# Editing an antibody Fv against a Treponema helix-turn-helix protein

The antibody covered a mostly helical surface of a helix-turn-helix domain protein from Treponema. On one side lay an arginine-bearing loop flanked by glutamates, and on the other a histidine-bearing loop with an asparagine and a tyrosine nearby.

Target sequence: MAEVKENLFAGRVKKLMKENRFSQKELCEICGITEASFSRYMTQGSLPRTNVLANLANALHTTSDYLMGLETHYSYDQLEILLASSKDNLSLNQKKKLVDILMDEYKTAQSQ

Starting Fv: VH: QVQLKESGPGILQPSQTLSLTCSFSGFDLATSGSRTSWIRQPSGKGLEWLAHIFVDNRKSYNPSLKSRLKISKDTSNNQVFLKITSVDTADTATYYCVQMGLGYWGQGTSVTVSS VL: DIVLTQSPGSLAVSLGQRATISCRASESVTRLLIKYLHWYQQKPGQPPKLLIYRASKRDSGIPDRFSGSGSRTDFTLTINPVEADDVATYYCQQDLNGLSTFGAGTKLEIK

Co-folded model of the target and the binder:
């Protein structure tokens, strides 16, 4: 049995609309699109054109990258995978800098 | 019901770093699209915006204070932080954390930088 | 660096009369049909409370006697009729381009 997954764009737009107090009608007017087109973006997983996406992001106090899921926010698991796949390409000095960054944050957290 | 609670040192000395924590209850910072802000108010004076942290993890700062401010968040613990380095007596104020889009304000935490 | 200039700094109004508070921005805070100007009420000993968002929209639970208008650089908060519960300081706030500033505040008193 196949389930239709809510796309990341639709989920992020729904939350941002509620928390920025925008109706669908308002956003469609700002973006210069029909409500039918908006409903299609929310249900079909295709992204709007760049200009529409930029207008949505501006209204919702975010970025086009965040709405597309292209932001550079990493979970621990994602960072662990990236580090494991990259470690042989890092110089000793680069490894030391990363350790120093983490150690400084650790010491700061402990003094609190 | 959504609550924001600020915590801080109460009193500190000039040149120290002020560390503030905003803790959320009834609200999940990890799934929220709203931005979190720090705003301060010296006694008997107006409101001064300090920083925003956005859902996309962008950060913005009051330009006059930017070199001294750092905002961050820890969504797993449902917290937002502000640090102000090299404090002086002009940093004495009530500090608020705020969910600006939703209009939720904490009660504020009083910070005094003693001479 | 957008400066918001509120006027007057204080005003005293008789119960049942109209109060008008002005906020002027040093640059336009209206962009792409969005008015990035908001109004807050602060009573003594309390945090600020949102009244009006995006220039003219009342927050949930705000009475109809509070209204906002304006665009670009000139904005107005109107309280009509003024009631005793309205004794407070009122701030305008803008959030264009991911930054924010507040006006200096307007203190409302009852004559």
């Amino acid at each position: 049995m196949a389930e239709v997954k809510e796309n990341l764009f639709a989920g992020r737009v729904k939350k941002l609309m509620k928390e920025n107090r925008f109706s669908q009608k308002e956003l469609c007017e700002i973006c210069g699109i029909t409500e039918a087109s908006f409903s299609r973006y929310m249900t079909q997983g295709s992204l709007p054109r760049t200009n529409v996406l930029a207008n949505l992001a501006n209204a919702l106090h975010t970025t086009s990258d965040y709405l597309m899921g292209l932001e550079t926010h990493y979970s621990y698991d994602q960072l662990e995978i990236l580090l494991a796949s990259s470690k042989d390409n890092l110089s000793l000095n680069q490894k030391k800098k990363l350790v120093d960054i983490l150690m400084d944050e650790y010491k700061t957290a402990q003094s609190q | 019901q959504v609550q924001l609670k600020e915590s801080g040192p109460g009193i500190l000395q000039p040149s120290q770093t002020l560390s503030l924590t905003c803790s959320f209850s009834g609200f999940d910072l990890a799934t929220s699209g709203s931005r979190t802000s720090w705003i301060r108010q010296p006694s008997g004076k107006g409101l001064e915006w300090l920083a925003h942290i956005f859902v996309d993890n962008r950060k913005s700062y009051n330009p006059s204070l930017k070199s001294r401010l750092k905002i961050s968040k820890d969504t797993s613990n449902n917290q937002v932080f502000l640090k102000i380095t090299s404090v002086d007596t002009a940093d004495t104020a009530t500090y608020y954390c705020v969910q600006m889009g939703l209009g939720y304000w904490g009660q504020g935490t009083s910070v005094t930088v003693s001479s | 660096d957008i400066v918001l200039t509120q006027s007057p700094g204080s005003l005293a109004v008789s119960l049942g009369q109209r109060a008008t508070i002005s906020c002027r921005a040093s640059e336009s805070v209206t962009r792409l049909l969005i008015k990035y100007l908001h109004w807050y009420q602060q009573k003594p000993g309390q945090p600020p409370k949102l009244l009006i968002y995006r220039a003219s929209k009342r927050d949930s639970g705000i009475p109809d006697r509070f209204s906002g208008s304006g665009s670009r650089t000139d904005f107005t908060l109107t309280i009509n009729p003024v009631e005793a519960d309205d004794v407070a300081t009122y701030y305008c706030q803008q959030d264009l381009n991911g930054l924010s500033t507040f006006g200096a505040g307007t203190k409302l008193e009852i004559k």

Every structure and binding effect described here was computed, not measured. HC and LC mark the antibody's heavy and light chains, each numbered sequentially; residues without a prefix are the target's.

## HC A30S/D56E

HC A30 in CDR-H1 had no stable contact, while HC D56 in CDR-H2 hydrogen-bonded to T62 and rested against Y66. The pair was predicted to strengthen binding and was carried forward. The serine made no steady contact, but the glutamate kept the hydrogen bond and packed against T62, T63 and Y66. Its extra reach may have helped, though neither edit was tested alone.

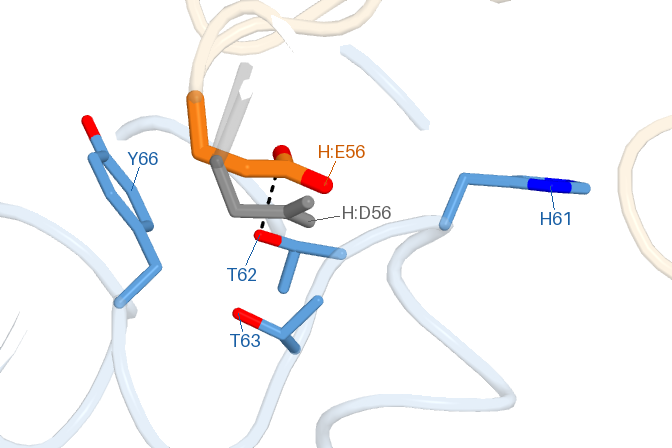
HC D56E beside H61, T62, T63 and Y66, with the old side chain gray, the new one orange and target residues blue. Throughout, dashed lines are the polar contacts of just the one model drawn; a bond that most other predictions lack is treated as absent in the text.

## HC L102F and LC R54F

HC L102 in CDR-H3 lay against E19, its backbone bonded to R21. LC R54 in CDR-L2 hydrogen-bonded to the N20 and R21 backbones, leaned on F22 and formed a salt bridge with E26. This design was predicted to bind far more weakly and was dropped. It could not be placed reliably on the target, but phenylalanine cannot supply arginine's polar bonds, a plausible cost.

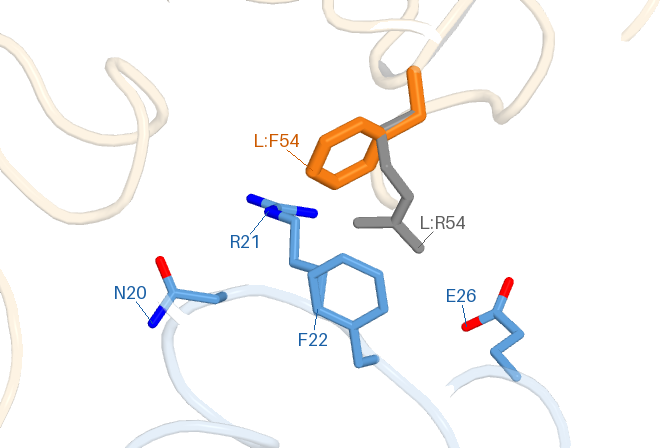
LC R54F overlaid on the earlier design's pose, with N20, R21, F22 and E26.

## LC R31K

LC R31 in CDR-L1 hydrogen-bonded to N58. Lysine was predicted to be neutral and was not kept. It only grazed N58, suggesting that the arginine's bond contributed little.

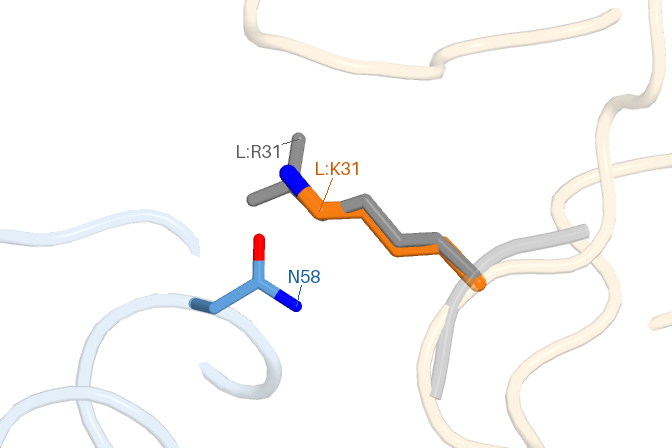
LC R31K next to N58.

## HC L102M and LC R31Q

These edits replaced the leucine contacting E19 and R21 and the arginine bonded to N58. Predicted binding was essentially unchanged, and neither was retained. Methionine reproduced the leucine's contacts, as a flexible hydrophobic residue might, while glutamine let go of N58.

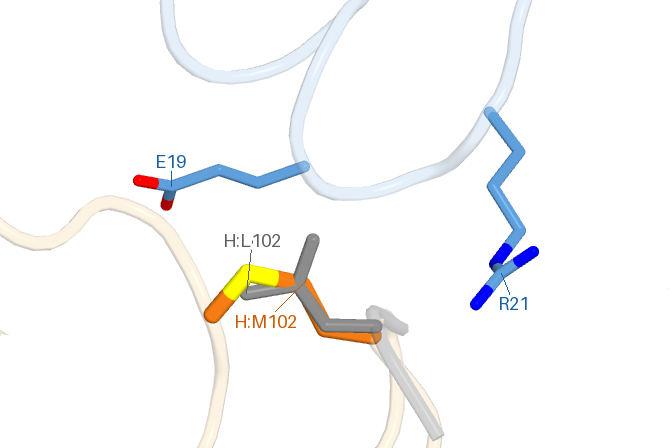
HC L102M with E19 and R21.

## HC G33A/E56R

The HC G33 backbone bonded to E19 and N20, and HC E56 contacted T62, T63 and Y66. The result was a large predicted loss. Alanine touched K15 and L16 but gave up the N20 bond. Arginine traded T62 for the L70 backbone and a salt bridge with E71, ending up near R12. Charge repulsion or crowding at the former glycine could have been responsible.

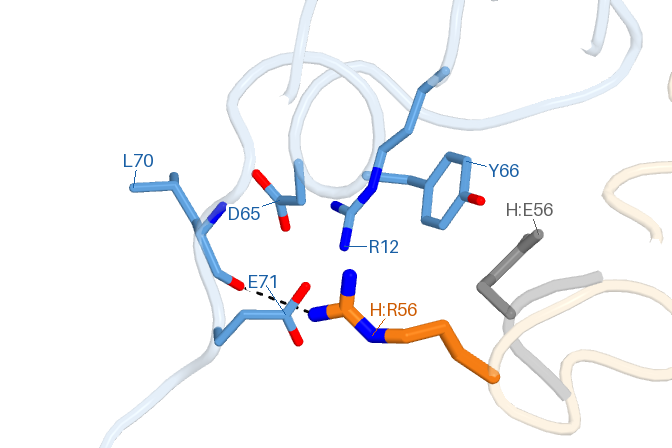
HC E56R among R12, Y66, L70 and E71, with the old binder overlaid on the new pose.

## HC S34P/R58Y

HC S34 packed against E19 and bonded to it through its backbone; HC R58 only skimmed H61, T62 and T63. The design underperformed in silico. Proline made marginal contact with E19, as did tyrosine with T63, and HC S32 and HC E56 lost their hydrogen bonds. Proline has no backbone NH, which may have suited a glutamate partner poorly.

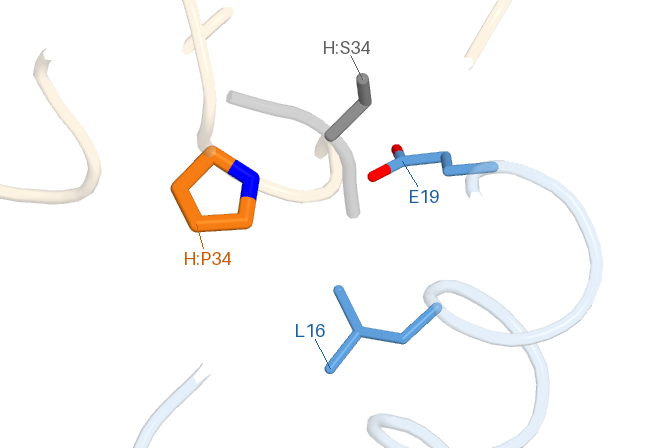
HC S34P near L16 and E19, with the old binder superposed on the new pose.

## HC F54G/R58Q

HC F54 in CDR-H2 sat against H61, whereas HC R58 was peripheral. Changing both was predicted to weaken binding greatly. Glutamine settled against T63, but glycine lost H61, and HC E56 came away from T62. Removal of the aromatic ring was the likelier cause, although the edits were not separated.

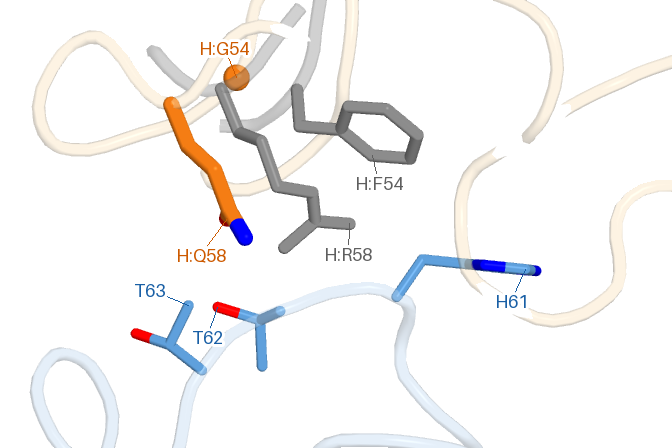
HC F54G/R58Q facing H61, T62 and T63.

## HC S32I

HC S32 in CDR-H1 hydrogen-bonded to E19. The isoleucine design was predicted to bind more tightly and became the best design so far. The new side chain merely brushed K15 and E19, and HC G33 lost its bonds to E19 and N20. However, HC L102 gained a backbone-to-backbone bond with E19, so the benefit may have come indirectly, from resettled loops.

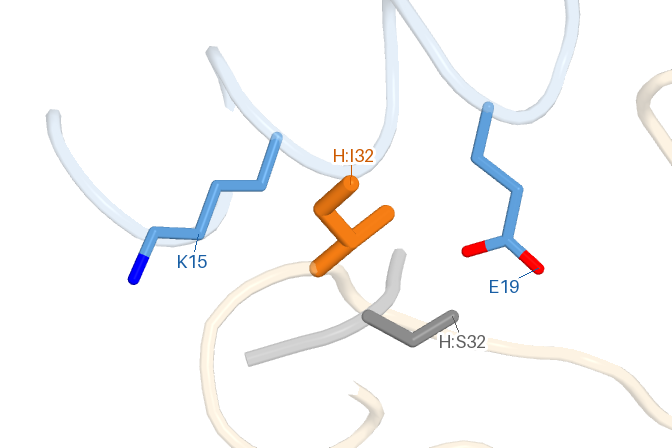
HC S32I beside K15 and E19.

## HC E56N and LC I34Y

HC E56 bonded to T62 and touched T63 and Y66, while LC I34 nestled against I30 and A59. The combination was predicted to be strongly deleterious, and no reliable complex emerged. Tyrosine may have been too bulky for that hydrophobic patch, or asparagine too short, but there were no contacts to judge by.

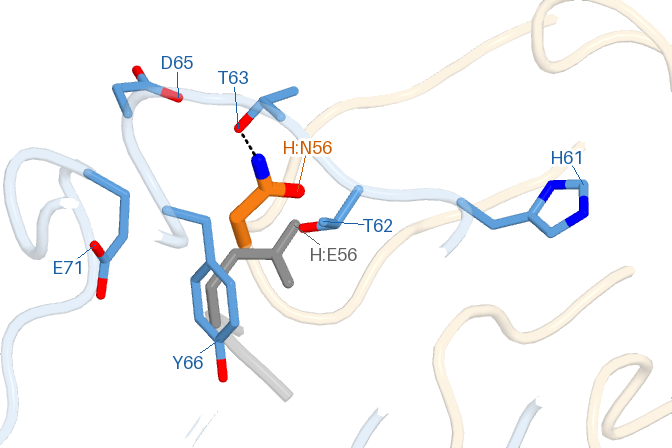
HC E56N with H61, T62, T63 and Y66.

## HC G103P and LC R54N

HC G103 lay at the fringe of R21, and LC R54 engaged N20, R21, F22 and E26. This design underperformed badly in silico. Proline added no contact, and asparagine retained only a faint touch on F22. The missing arginine again looked costly, though proline might also have strained CDR-H3.

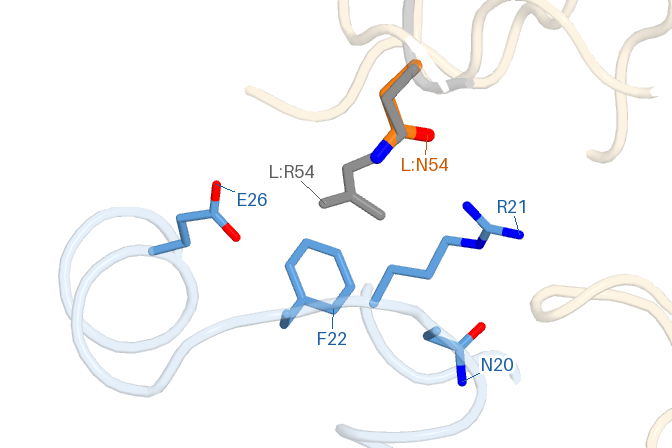
LC R54N opposite N20, R21, F22 and E26.

## HC T31L/G101K

HC T31 scarcely reached K15, and the HC G101 backbone bonded to R21. A large predicted loss followed. Leucine found no steady partner, while lysine kept the R21 bond and added bonds to N20 and H61. Meanwhile HC F54 left H61, LC L33 left I30 and HC L102 lost its E19 backbone bond. The lysine may have displaced more than it supplied.

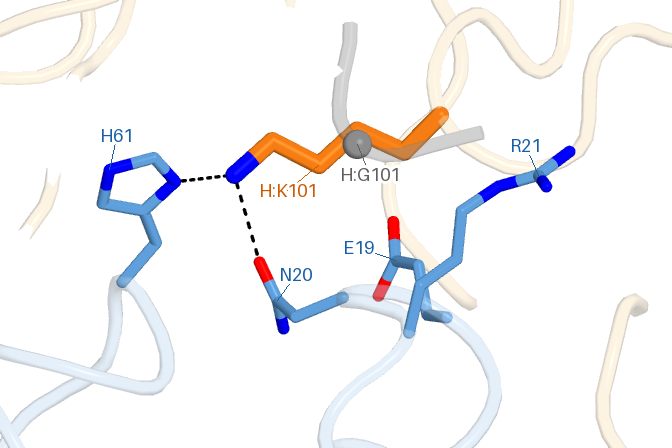
HC G101K among E19, N20, R21 and H61.

## LC R31K in the HC S32I background

LC R31 still hydrogen-bonded to N58 in the best design so far. Lysine left predicted binding about level and was not adopted. It now packed against N58, as did LC L32, apparently an even exchange for the hydrogen bond.

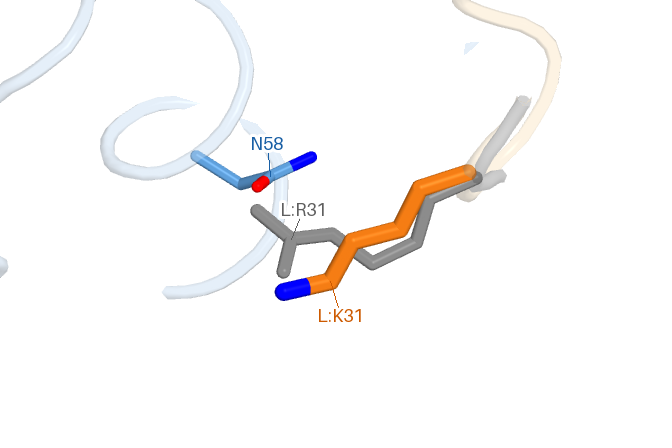
LC R31K alongside N58.

## HC F54L and LC L33P

HC F54 rested on H61, and LC L33 on I30. These edits were predicted to weaken binding sharply. Proline preserved the I30 contact, but leucine hardly reached H61, perhaps a poor substitute for a flat ring. New HC framework contacts with E105, T108 and S111 evidently did not compensate.

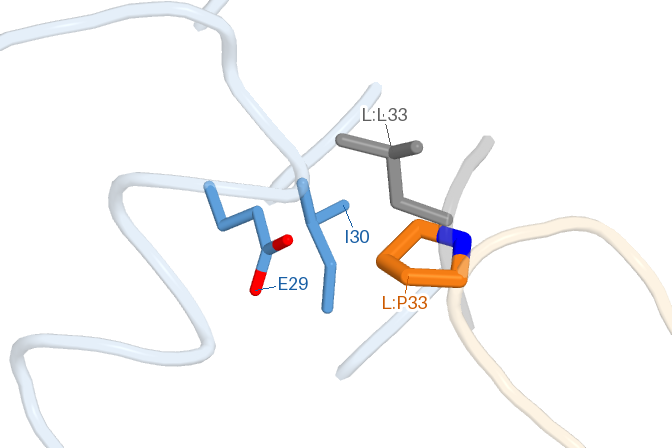
LC L33P near E29 and I30.

## HC S34T and LC Y36V

The HC S34 backbone bonded to E19, while LC Y36 in CDR-L1 hydrogen-bonded to N58 and lay against H61. The design was predicted to bind more weakly. Threonine touched E19 without the bond, and valine lost steady contact altogether. Either loss could have mattered.

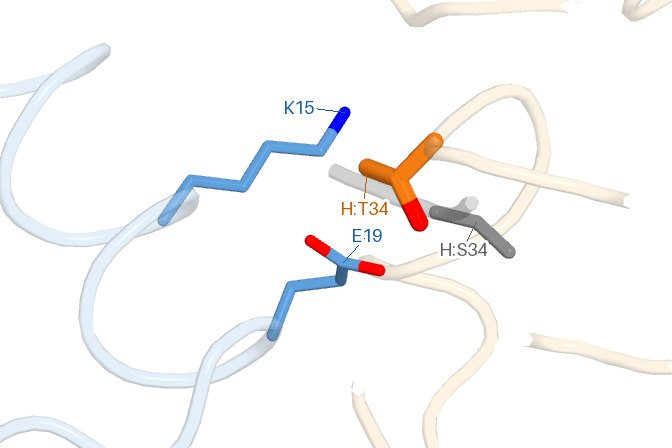
HC S34T with K15 and E19.

## HC G33H

By now HC G33 made only glancing contact with E19. Histidine was predicted to be deleterious. It packed against K15, L16 and Y66 and bonded to E19 and Y66, but HC F54 lost H61, HC E56 its T62 bond and HC L102 its E19 backbone bond. As with alanine earlier, a side chain here seemed to dislodge more valuable contacts.

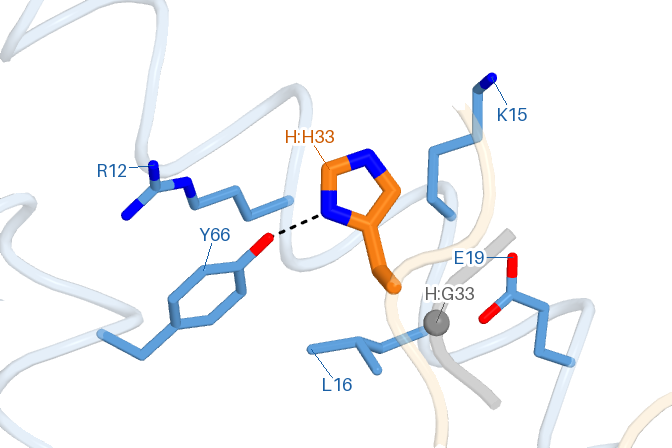
HC G33H among K15, L16, E19 and Y66.

## LC R31K/Y36F

Both original residues hydrogen-bonded to N58, and the tyrosine also touched H61. This design outperformed the best design so far in silico, and both edits were kept. Phenylalanine packed against N58 and H61, while lysine lay against N58 and bonded to it through its backbone. LC L32 also reached N58, and LC I34 reached F22. Since lysine alone had been predicted to be neutral, removing the hydroxyl probably allowed closer packing, by itself or together with the lysine.

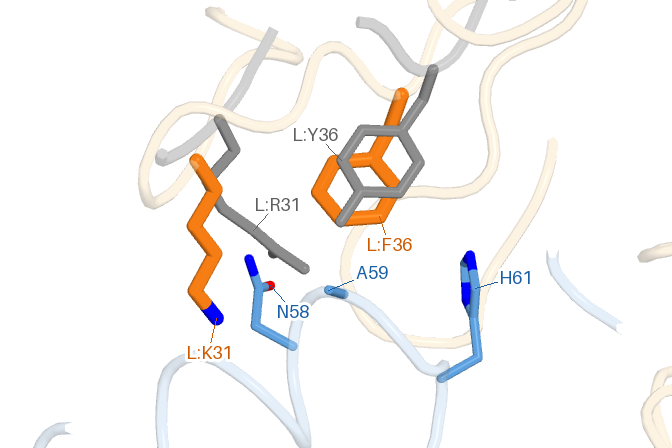
LC R31K/Y36F beside N58, A59 and H61.

## HC F54T

HC F54 still packed against H61. Threonine brought a large predicted loss. It made no stable contact, and LC K31 lost N58 while HC R35 lost a bond to N20. This single edit supported the idea that the ring helped seat the wider interface.

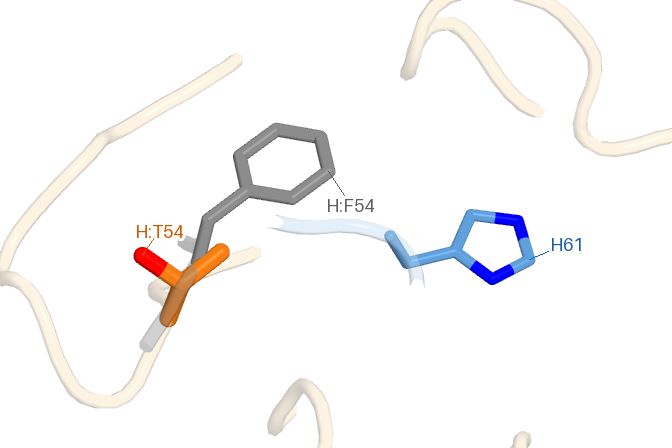
HC F54T facing H61.

## LC Y53W

The framework residue LC Y53 lay against R21. Tryptophan was predicted to weaken binding severely and was discarded. It kept that packing and bonded to the N20 backbone, while HC R35 lost its N20 bond. The contacts did not explain so large an effect.

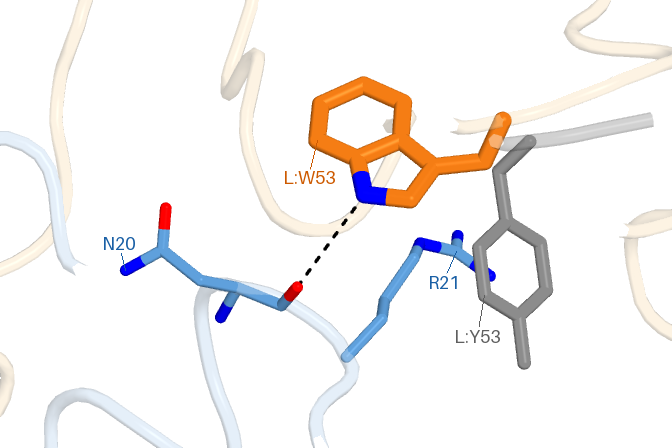
LC Y53W with N20 and R21.

## HC A30S/S32I/D56E and LC R31K/Y36F

The best design overall carried these edits and was predicted to bind far more tightly than the starting Fv.

Final Fv: VH: QVQLKESGPGILQPSQTLSLTCSFSGFDLSTIGSRTSWIRQPSGKGLEWLAHIFVENRKSYNPSLKSRLKISKDTSNNQVFLKITSVDTADTATYYCVQMGLGYWGQGTSVTVSS VL: DIVLTQSPGSLAVSLGQRATISCRASESVTKLLIKFLHWYQQKPGQPPKLLIYRASKRDSGIPDRFSGSGSRTDFTLTINPVEADDVATYYCQQDLNGLSTFGAGTKLEIK

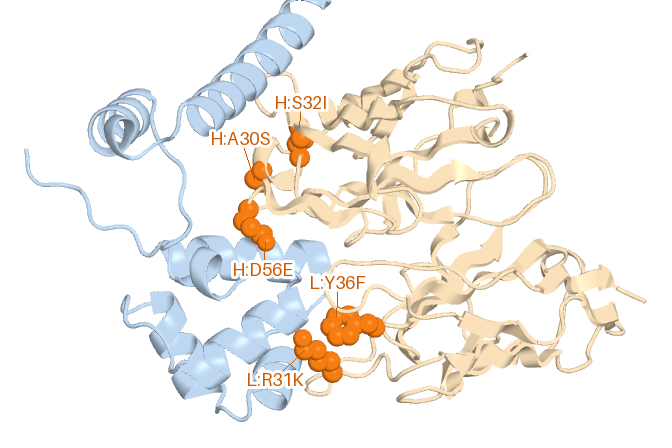
The final complex, with the target pale blue, the binder pale orange and the edited side chains as orange spheres.

Around H61 and N58, the predictions favored aromatic packing, with phenylalanine at HC 54 and at LC 36, the latter accompanied by LC K31. Beside T62 and Y66 they favored HC E56, introduced together with HC S30. Around R21 and E26 they favored keeping LC R54 and LC Y53, supported by salt bridges from LC K57 and LC D59. Backbone bonds from CDR-H3 held E19 and R21, with leucine or methionine acceptable at HC 102. Isoleucine was preferred to serine at HC 32, and the aliphatic LC I34 covered F22, I30 and A59.

The predictions went against smaller, nonaromatic residues at HC 54, a larger ring at LC 53 and added bulk at HC G33. On the less certain evidence of paired edits, they also went against replacing HC S34, HC G101 or LC R54. New contacts tended not to pay when they came at the expense of the packing on H61.